Q: What surface of adenosylmethionine decarboxylase does this minibinder cover? These are the starting sequences.

Target: MNTSGIQSIAVKVSGSNSALLDDADGLQKLMRDIAEAAGLHHLESVTHQFSPQGISAALLLSESHIAIHTWPESGVAYIAMTTCKMLDDDKLQQIKELAAQLLGAKNIIMKEMTL

Binder: SPNLLNMSIEEFRQQSEAEIALIEQLARDSLAAGEISEEEVEEVFEQAEEFREIVEDVVEEVKNQ

Backbone model:
């Protein structure tokens, strides 16, 4: 029996440096690095920088998407990814480490939902 | 904390809930199509509640800063 399904991933990052959470280019690089780790190819990206700070960004992938929302004053970011290509535990751990490293997180929580 | 022009914390909560609910609906549809079992649907619902917890943790941390 072969099942193809949907995997959703949610990541909360906290204790992050406010400058890193307000760096639009850095956040786009993080999303591209996550896509590469997942073996996915990006198509388009959008970024909105809020005033005075904070970013919402998304990366459209051929089989999924990644979104990130940041609140620099709170040191918090939220990353969501939904994909039709199931990721194993090694890739999930790799994605978690990428987010923690690039955002300088003191704490990171990841949850997944698999259909 | 300054006002976020396009993504208030309440909009984030609502968007996140809509995404979670979509996956739950897809699970119910897959059950009706015979593609997954009742146990698999229940696992999706349990995971969805874990997603709601992380979303609320974000909301609380942002509001408390």
């Amino acid at each position: 029996m072969n099942t193809s399904g949907i995997q959703s991933i949610a990541v909360k990052v906290s204790g992050s440096n406010s400058a890193l959470l307000d760096d639009a280019d850095g956040l786009q690089k993080l999303m591209r690095d996550i896509a590469e780790a997942a073996g996915l190819h990006h198509l388009e990206s959008v970024t909105h920088q809020f005033s005075p700070q904070g970013i919402s960004a998304a990366l459209l992938l051929s089989e999924s998407h990644i979104a990130i929302h940041t609140w620099p004053e709170s040191g918090v970011a939220y990353i969501a990814m939904t994909t039709c290509k199931m990721l194993d535990d090694d890739k999930l751990q790799q994605i978690k480490e990428l987010a923690a490293q690039l955002l300088g997180a003191k704490n990171i929580i990841m949850k997944e939902m698999t259909l | 904390s300054p006002n976020l022009l396009n993504m208030s914390i309440e909009e984030f909560r609502q968007q996140s809930e809509a995404e979670i609910a979509l996956i739950e609906q897809l699970a119910r549809d897959s059950l009706a199509a015979g593609e997954i079992s009742e146990e698999e649907v229940e696992e999706v619902f349990e995971q969805a509640e874990e997603f709601r917890e992380i979303v609320e943790d974000v909301v609380e941390e942002v509001k408390n800063q």

A: It covers the face of a beta sheet, laying two helices across the strands. The target offers an aromatic patch at H69, W71 and Y78, a nonpolar stretch at M113 and L115, and lysines K12 and K111 near the small A10. A target loop presents F50. The structures and binding effects described here are all computed, and none is an experimental measurement.

Q: What does S1Y/I20M/Q65H do to the starting binder?

A: It is predicted to impair binding severely. Binder position 1 still has no lasting contact, and H65 meets target S74 as glutamine does. Binder M20 presses on target M113 while binder V44 loses that contact. The methionine may compete for space, but the three replacements cannot be separated.

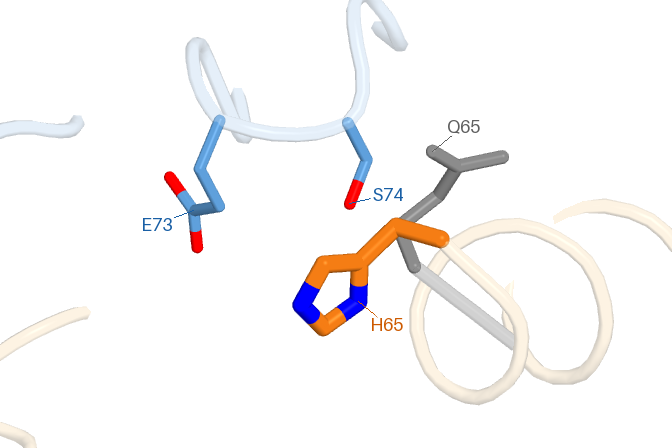
Q65H beside target E73 and S74, with the old side chain gray, the new one orange and target residues blue. Only one of the repeated predictions is pictured each time, with dashes for its possible hydrogen bonds; only those that persist from model to model count as bonds in the text.

Q: What about F12L/Q47R/V62L?

A: This variant is predicted to be very damaging. Binder L12 keeps target Y78 but loses H69 and W71, and binder R47 lacks glutamine's hydrogen bond to the target T114 backbone. Binder L62 adds target V76, while binder V58 loses both W71 and V76. Several of these losses could contribute.

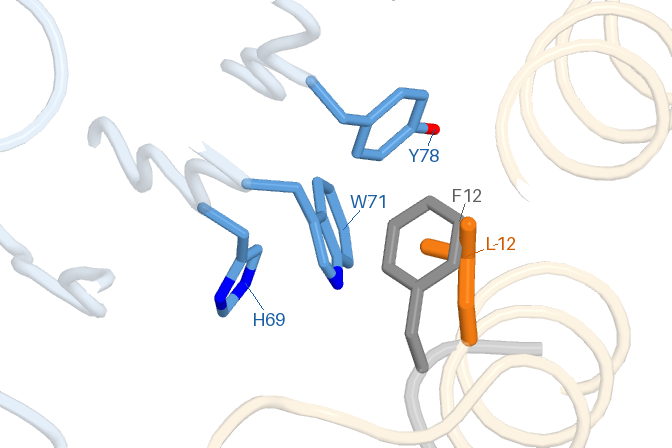
F12L with target H69, W71 and Y78.

Q: And F12L alone?

A: F12L is predicted to be tolerated. The smaller side chain gives up target H69 but still lies against W71 and Y78. This suggests that the previous damage involves Q47R, V62L or the combination. The starting design remains the running best.

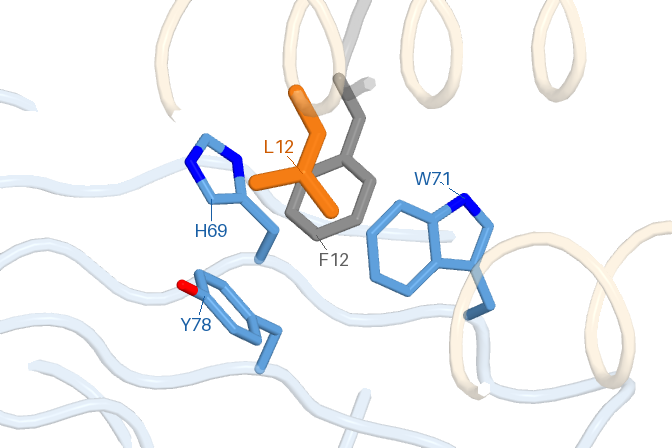
F12L among target residues H69, W71 and Y78.

Q: How does N6H, early in the first helix, fare?

A: Predicted binding is essentially unchanged. Asparagine touches target F50, whereas histidine finds no regular partner, so that contact seems dispensable.

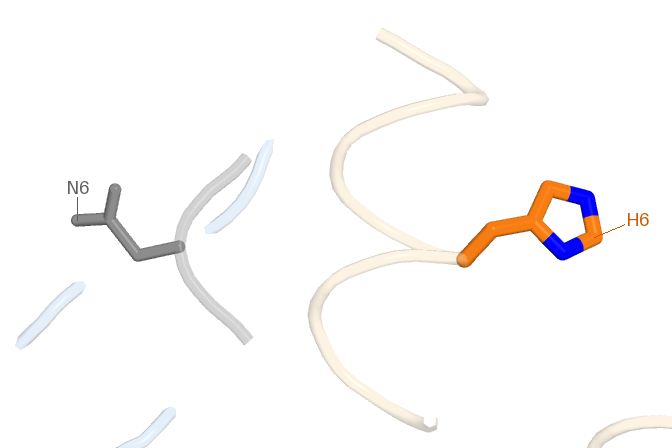
N6H, with the old binder laid onto the new pose and no target residue close enough to draw.

Q: What happens with S16V/F51W/Q65N?

A: Together they are predicted to impair binding. Binder F51 spans target S8, I9, A10, K111, E112 and M113. Tryptophan gains a hydrogen bond to target Y78 but loses K111 and E112. Binder V16 settles against Y78 as binder V55 leaves it, and N65 keeps target S74. The larger ring may fit less well, though its effect is not isolated.

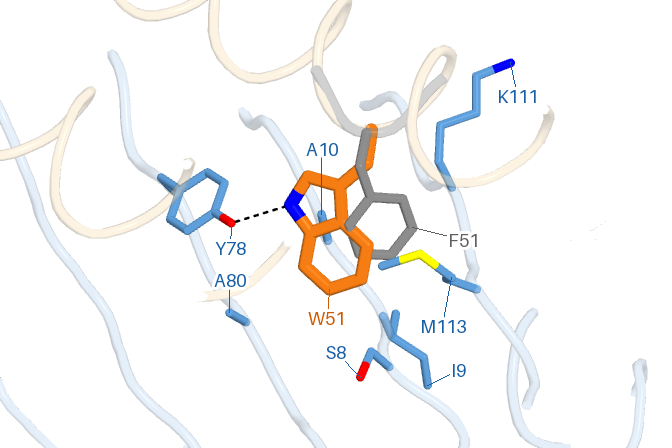
F51W with target S8, I9, A10, Y78, K111 and M113.

Q: And Q65D, at the binder's C-terminus?

A: It is predicted to be tolerated. Aspartate stays against target S74 and adds a hydrogen bond to it. At a chain end, where water probably competes, such a bond may be worth little.

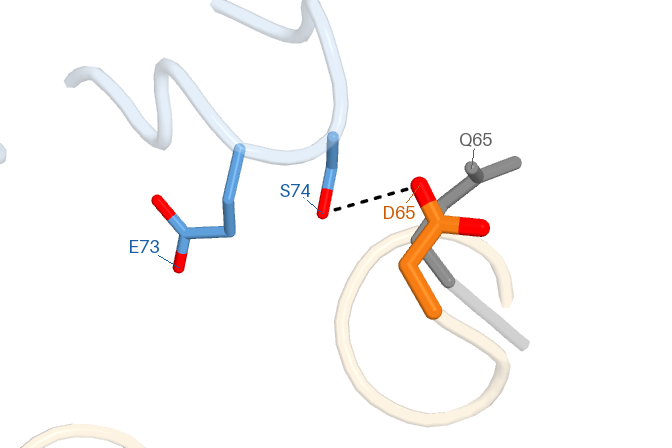
Q65D near target E73 and S74.

Q: What comes of I9Y/L26P/E61D?

A: Modelled binding stays about level. Binder position 9 loses target W71, binder P26 touches target I6 instead of L115, and binder D61 preserves the salt bridge to target K12. Proline usually strains a helix, so new contacts from binder N6 and M7 around target H69, T70 and W71 may be compensating.

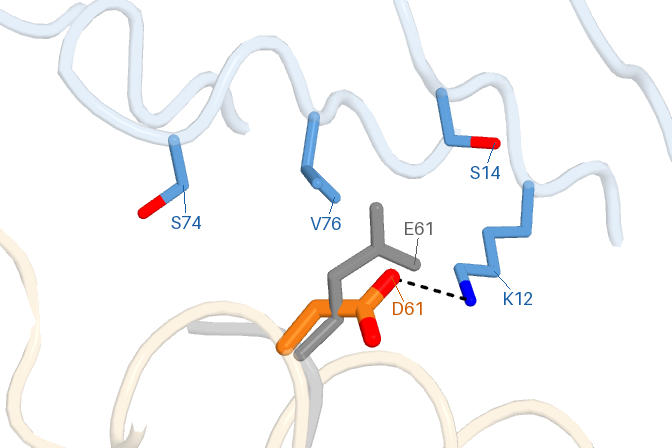
E61D with target K12, S14, S74 and V76.

Q: What does I54L do in the second helix?

A: I54L is predicted to improve binding, and it becomes the running best on which later variants build. Both side chains touch target A10, I109 and K111, but leucine exchanges Y78 for K12. Branching farther from the backbone, it may fit better between the lysines' nonpolar stems, and it also generally favors a helix more than isoleucine does.

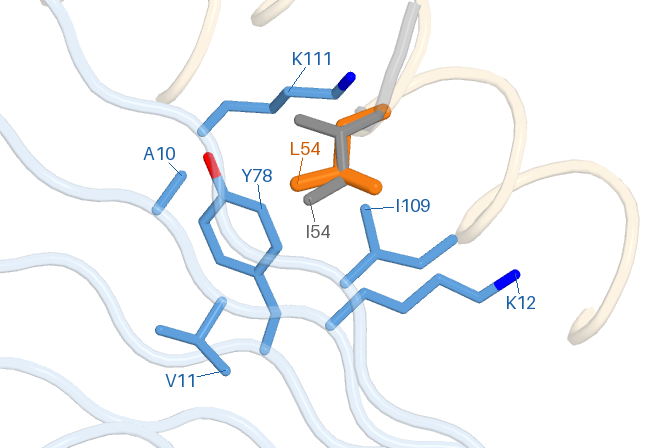
I54L amid target A10, K12, Y78, I109 and K111.

Q: On that background, what about L5F/F12V/A27K?

A: The combination is predicted to be severely damaging. In the running best, binder F12 sits on the aromatic patch, while L5 only grazes target V46, F50 and S56, and A27 grazes target L115. The variant cannot be placed reliably on the target, so its contacts cannot explain the loss.

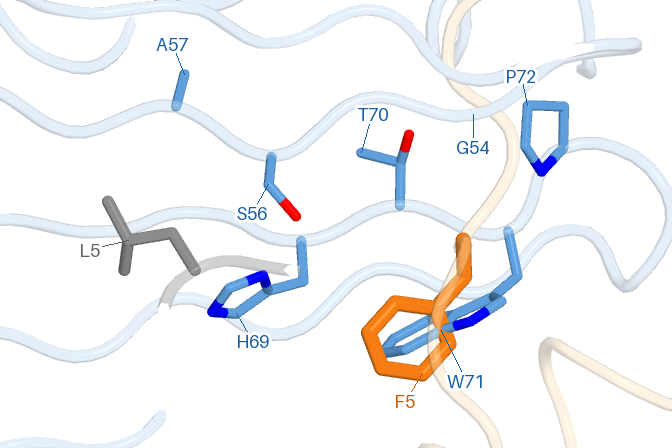
L5F, with the variant laid onto the earlier design's pose, near target S56, H69, T70 and W71.

Q: How about F12Y/E19Y/F51V?

A: This set is predicted to impair binding. Of phenylalanine's broad footprint, binder V51 retains only target M113, and binder Y12 loses target H69. Binder Y19 gains hydrogen bonds to target S8 and T82. These plausibly fail to make up for the missing ring at 51, although no single replacement can be blamed.

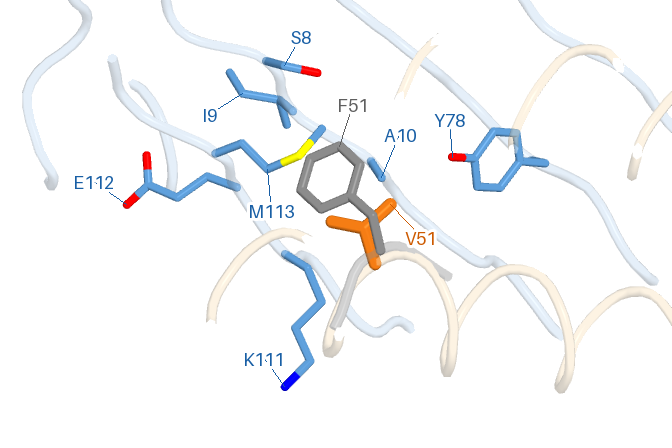
F51V with target S8, I9, A10, K111, E112 and M113.

Q: And Q65N by itself?

A: The shorter amide is predicted to be tolerated, and it touches target S74 just as glutamine does. That points toward S16V or F51W in the earlier variant containing Q65N, though the background now includes L54.

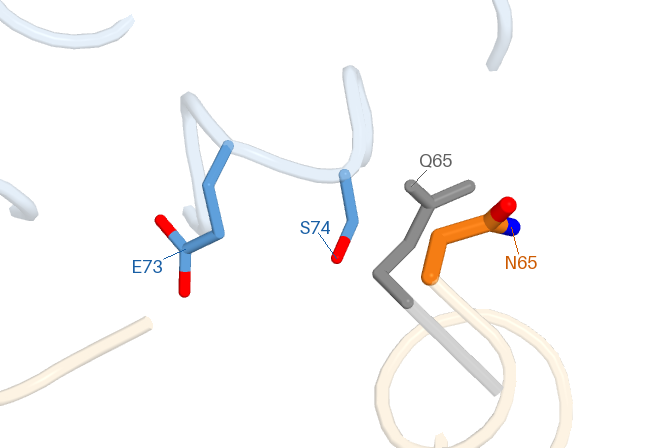
Q65N beside target E73 and S74.

Q: What is the effect of L5N/F12I/Q65S?

A: Little change in binding is predicted. Binder N5, unlike the loosely engaged leucine, forms hydrogen bonds with target T70, W71 and E73. Binder I12 keeps the whole aromatic patch, and S65 hydrogen-bonds to target S74. The gains may be offset by the cost of removing water from polar groups, or by lost packing, including binder F51 against target K111.

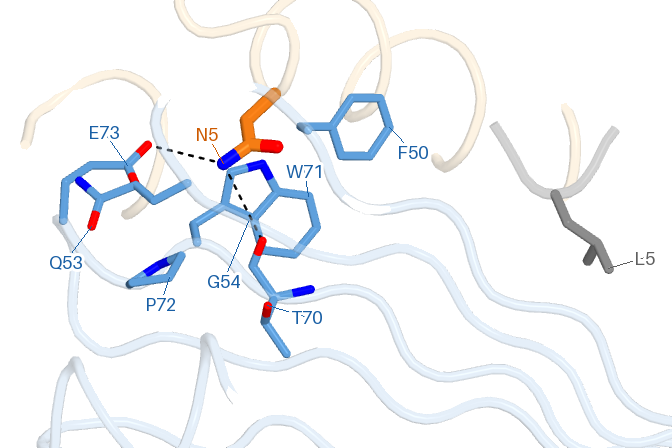
L5N, with the old binder laid onto the new pose, near target F50, T70, W71 and E73.

Q: What about E61P, late in the second helix?

A: E61P is predicted to be damaging. Glutamate forms a salt bridge with target K12 and rests on V76, whereas proline loses the bridge and only brushes S74 and V76. Proline also lacks the backbone hydrogen a helix needs, so both charge and local shape may matter.

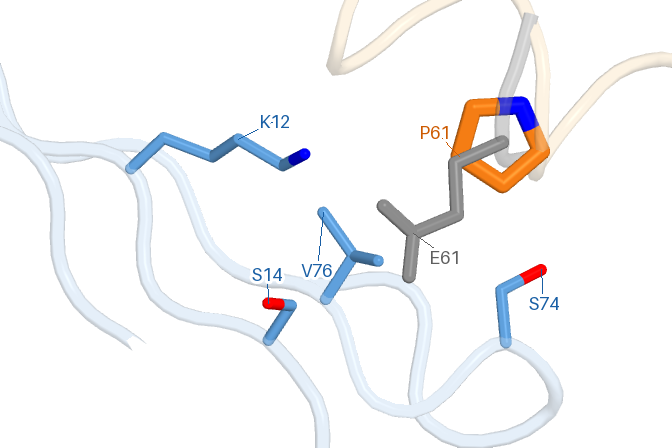
E61P with target K12, S14, S74 and V76.

Q: And D57E, one turn earlier?

A: It is predicted to be neutral. The longer acid keeps its contact with target K12 and adds a salt bridge. That lysine already pairs with binder E61, which may leave little to gain from another partner.

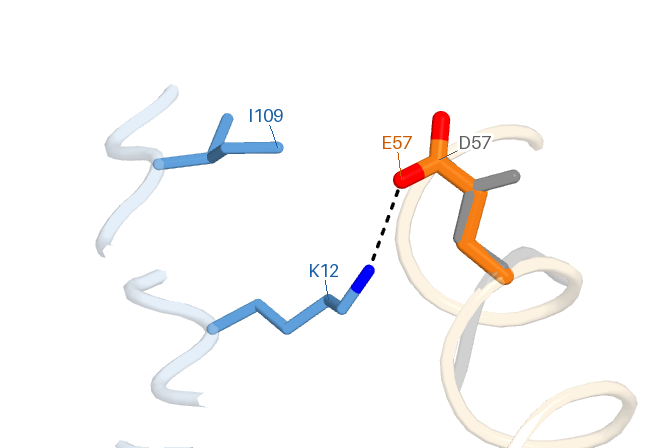
D57E near target K12 and I109.

Q: How does F12L fare with L54 in place?

A: Again it is predicted to be tolerated. Leucine loses target H69 and holds W71 and Y78, suggesting that nonpolar bulk can serve here without an aromatic ring.

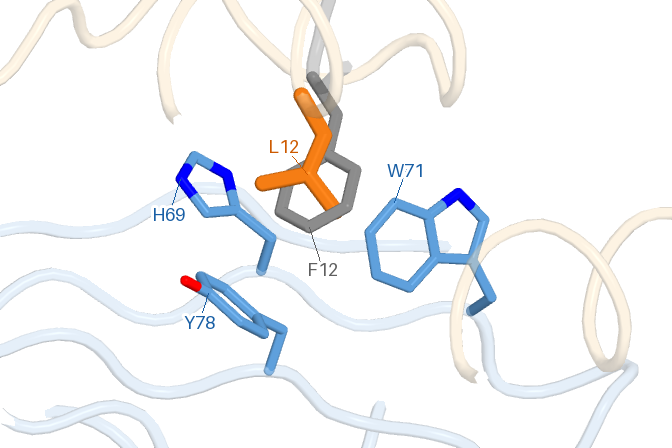
F12L beside target H69, W71 and Y78.

Q: What does E11I do in the first helix?

A: Binding is expected to stay much the same. Neither side chain makes a lasting contact with the target, and binder N6 slips away from target F50 with no evident cost.

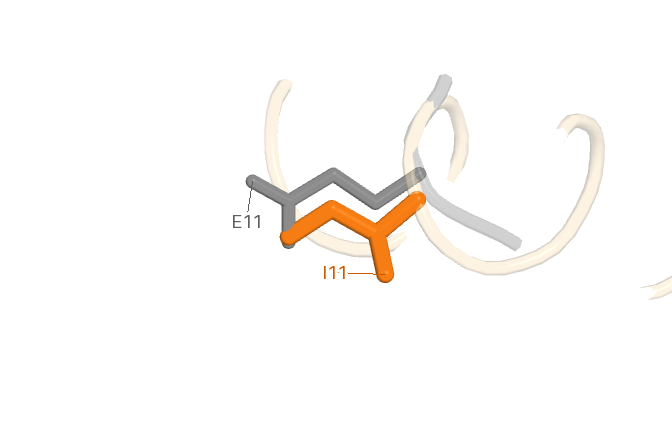
E11I, with no target residue close enough to draw.

Q: And E61D alone?

A: The shorter acid is predicted to be tolerated. It keeps the salt bridge to target K12 and the contact with V76. Binder V62 loses target V76 here, as it does with E61P, so that loss alone is unlikely to explain the proline result.

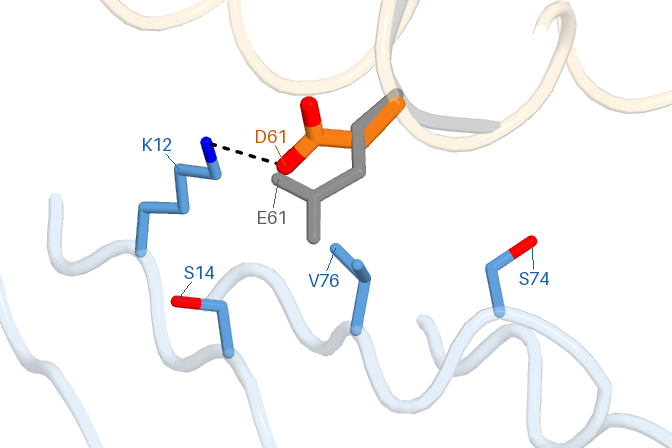
E61D beside target K12, S14, S74 and V76.

Q: What happens with L4E/E11I/Q15H?

A: This variant is predicted to be advantageous and becomes the running best. Binder positions 4 and 11, previously unengaged, both reach target F50, and E4 also touches target S51 and hydrogen-bonds to its backbone. Binder H15, like glutamine, only skims target H69. Binder S8 gains target F50 and a hydrogen bond to W71, while binder N6, I9 and D57 lose contacts. A closer fit around the loop may explain the gain. Since E11I alone is neutral, the benefit seems to need at least one of the other replacements.

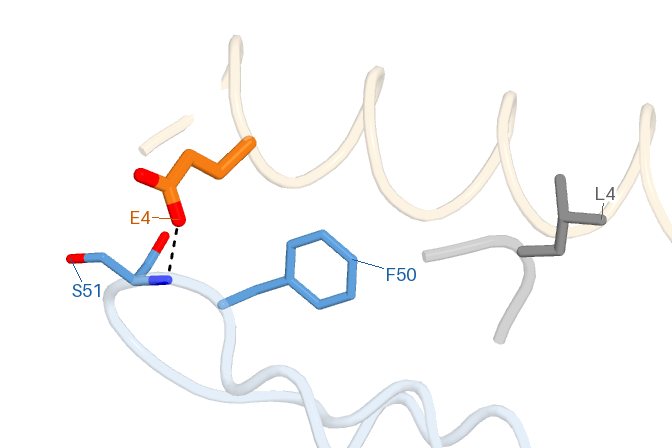
L4E, with the old binder laid onto the new pose, beside target F50 and S51.

Q: Which design is best overall?

A: The one carrying L4E/E11I/Q15H/I54L. It is predicted to improve binding greatly over the start, and its interface is modelled with confidence.

Final binder: SPNELNMSIEIFRQHSEAEIALIEQLARDSLAAGEISEEEVEEVFEQAEEFRELVEDVVEEVKNQ

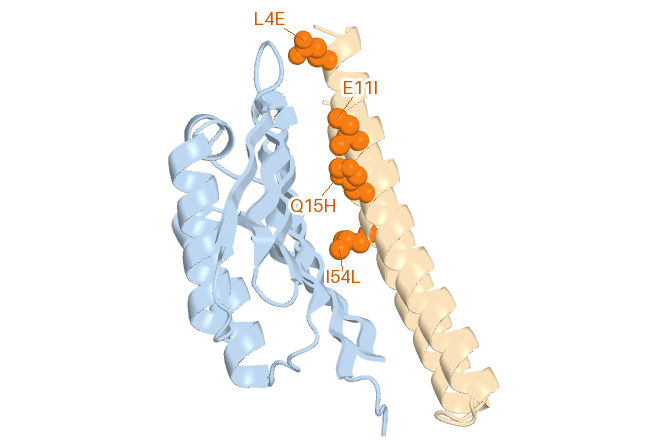
The whole final complex, with the target pale blue, the binder pale orange and side chains that differ from the start as orange spheres.

Q: What does this target want from a binder?

A: The predictions favor a nonpolar face against the sheet, with polar partners at its edges. At the center are binder F51, spread from target A10 to M113, and L54, preferred over isoleucine between the target lysines. Binder V55, V58 and V62 continue that face over target Y78, W71 and V76, while binder I23 and V44 cover target M113. Binder position 12 suits a sizeable hydrophobic residue: phenylalanine, leucine or, in one combination, isoleucine.

At the edges, the predictions favor an acid of either length at binder 61 facing target K12, and the E4, I11 and H15 combination, with the first two against the target F50 loop. Binder Q47 retains its hydrogen bond to the target T114 backbone. Extra polar bonds from binder 57 or 65 bring no evident benefit. The predictions argue against proline at 61 and, less certainly because these come only in combinations, against resizing F51, shrinking F12 to valine, or introducing M20 or R47 beside target M113.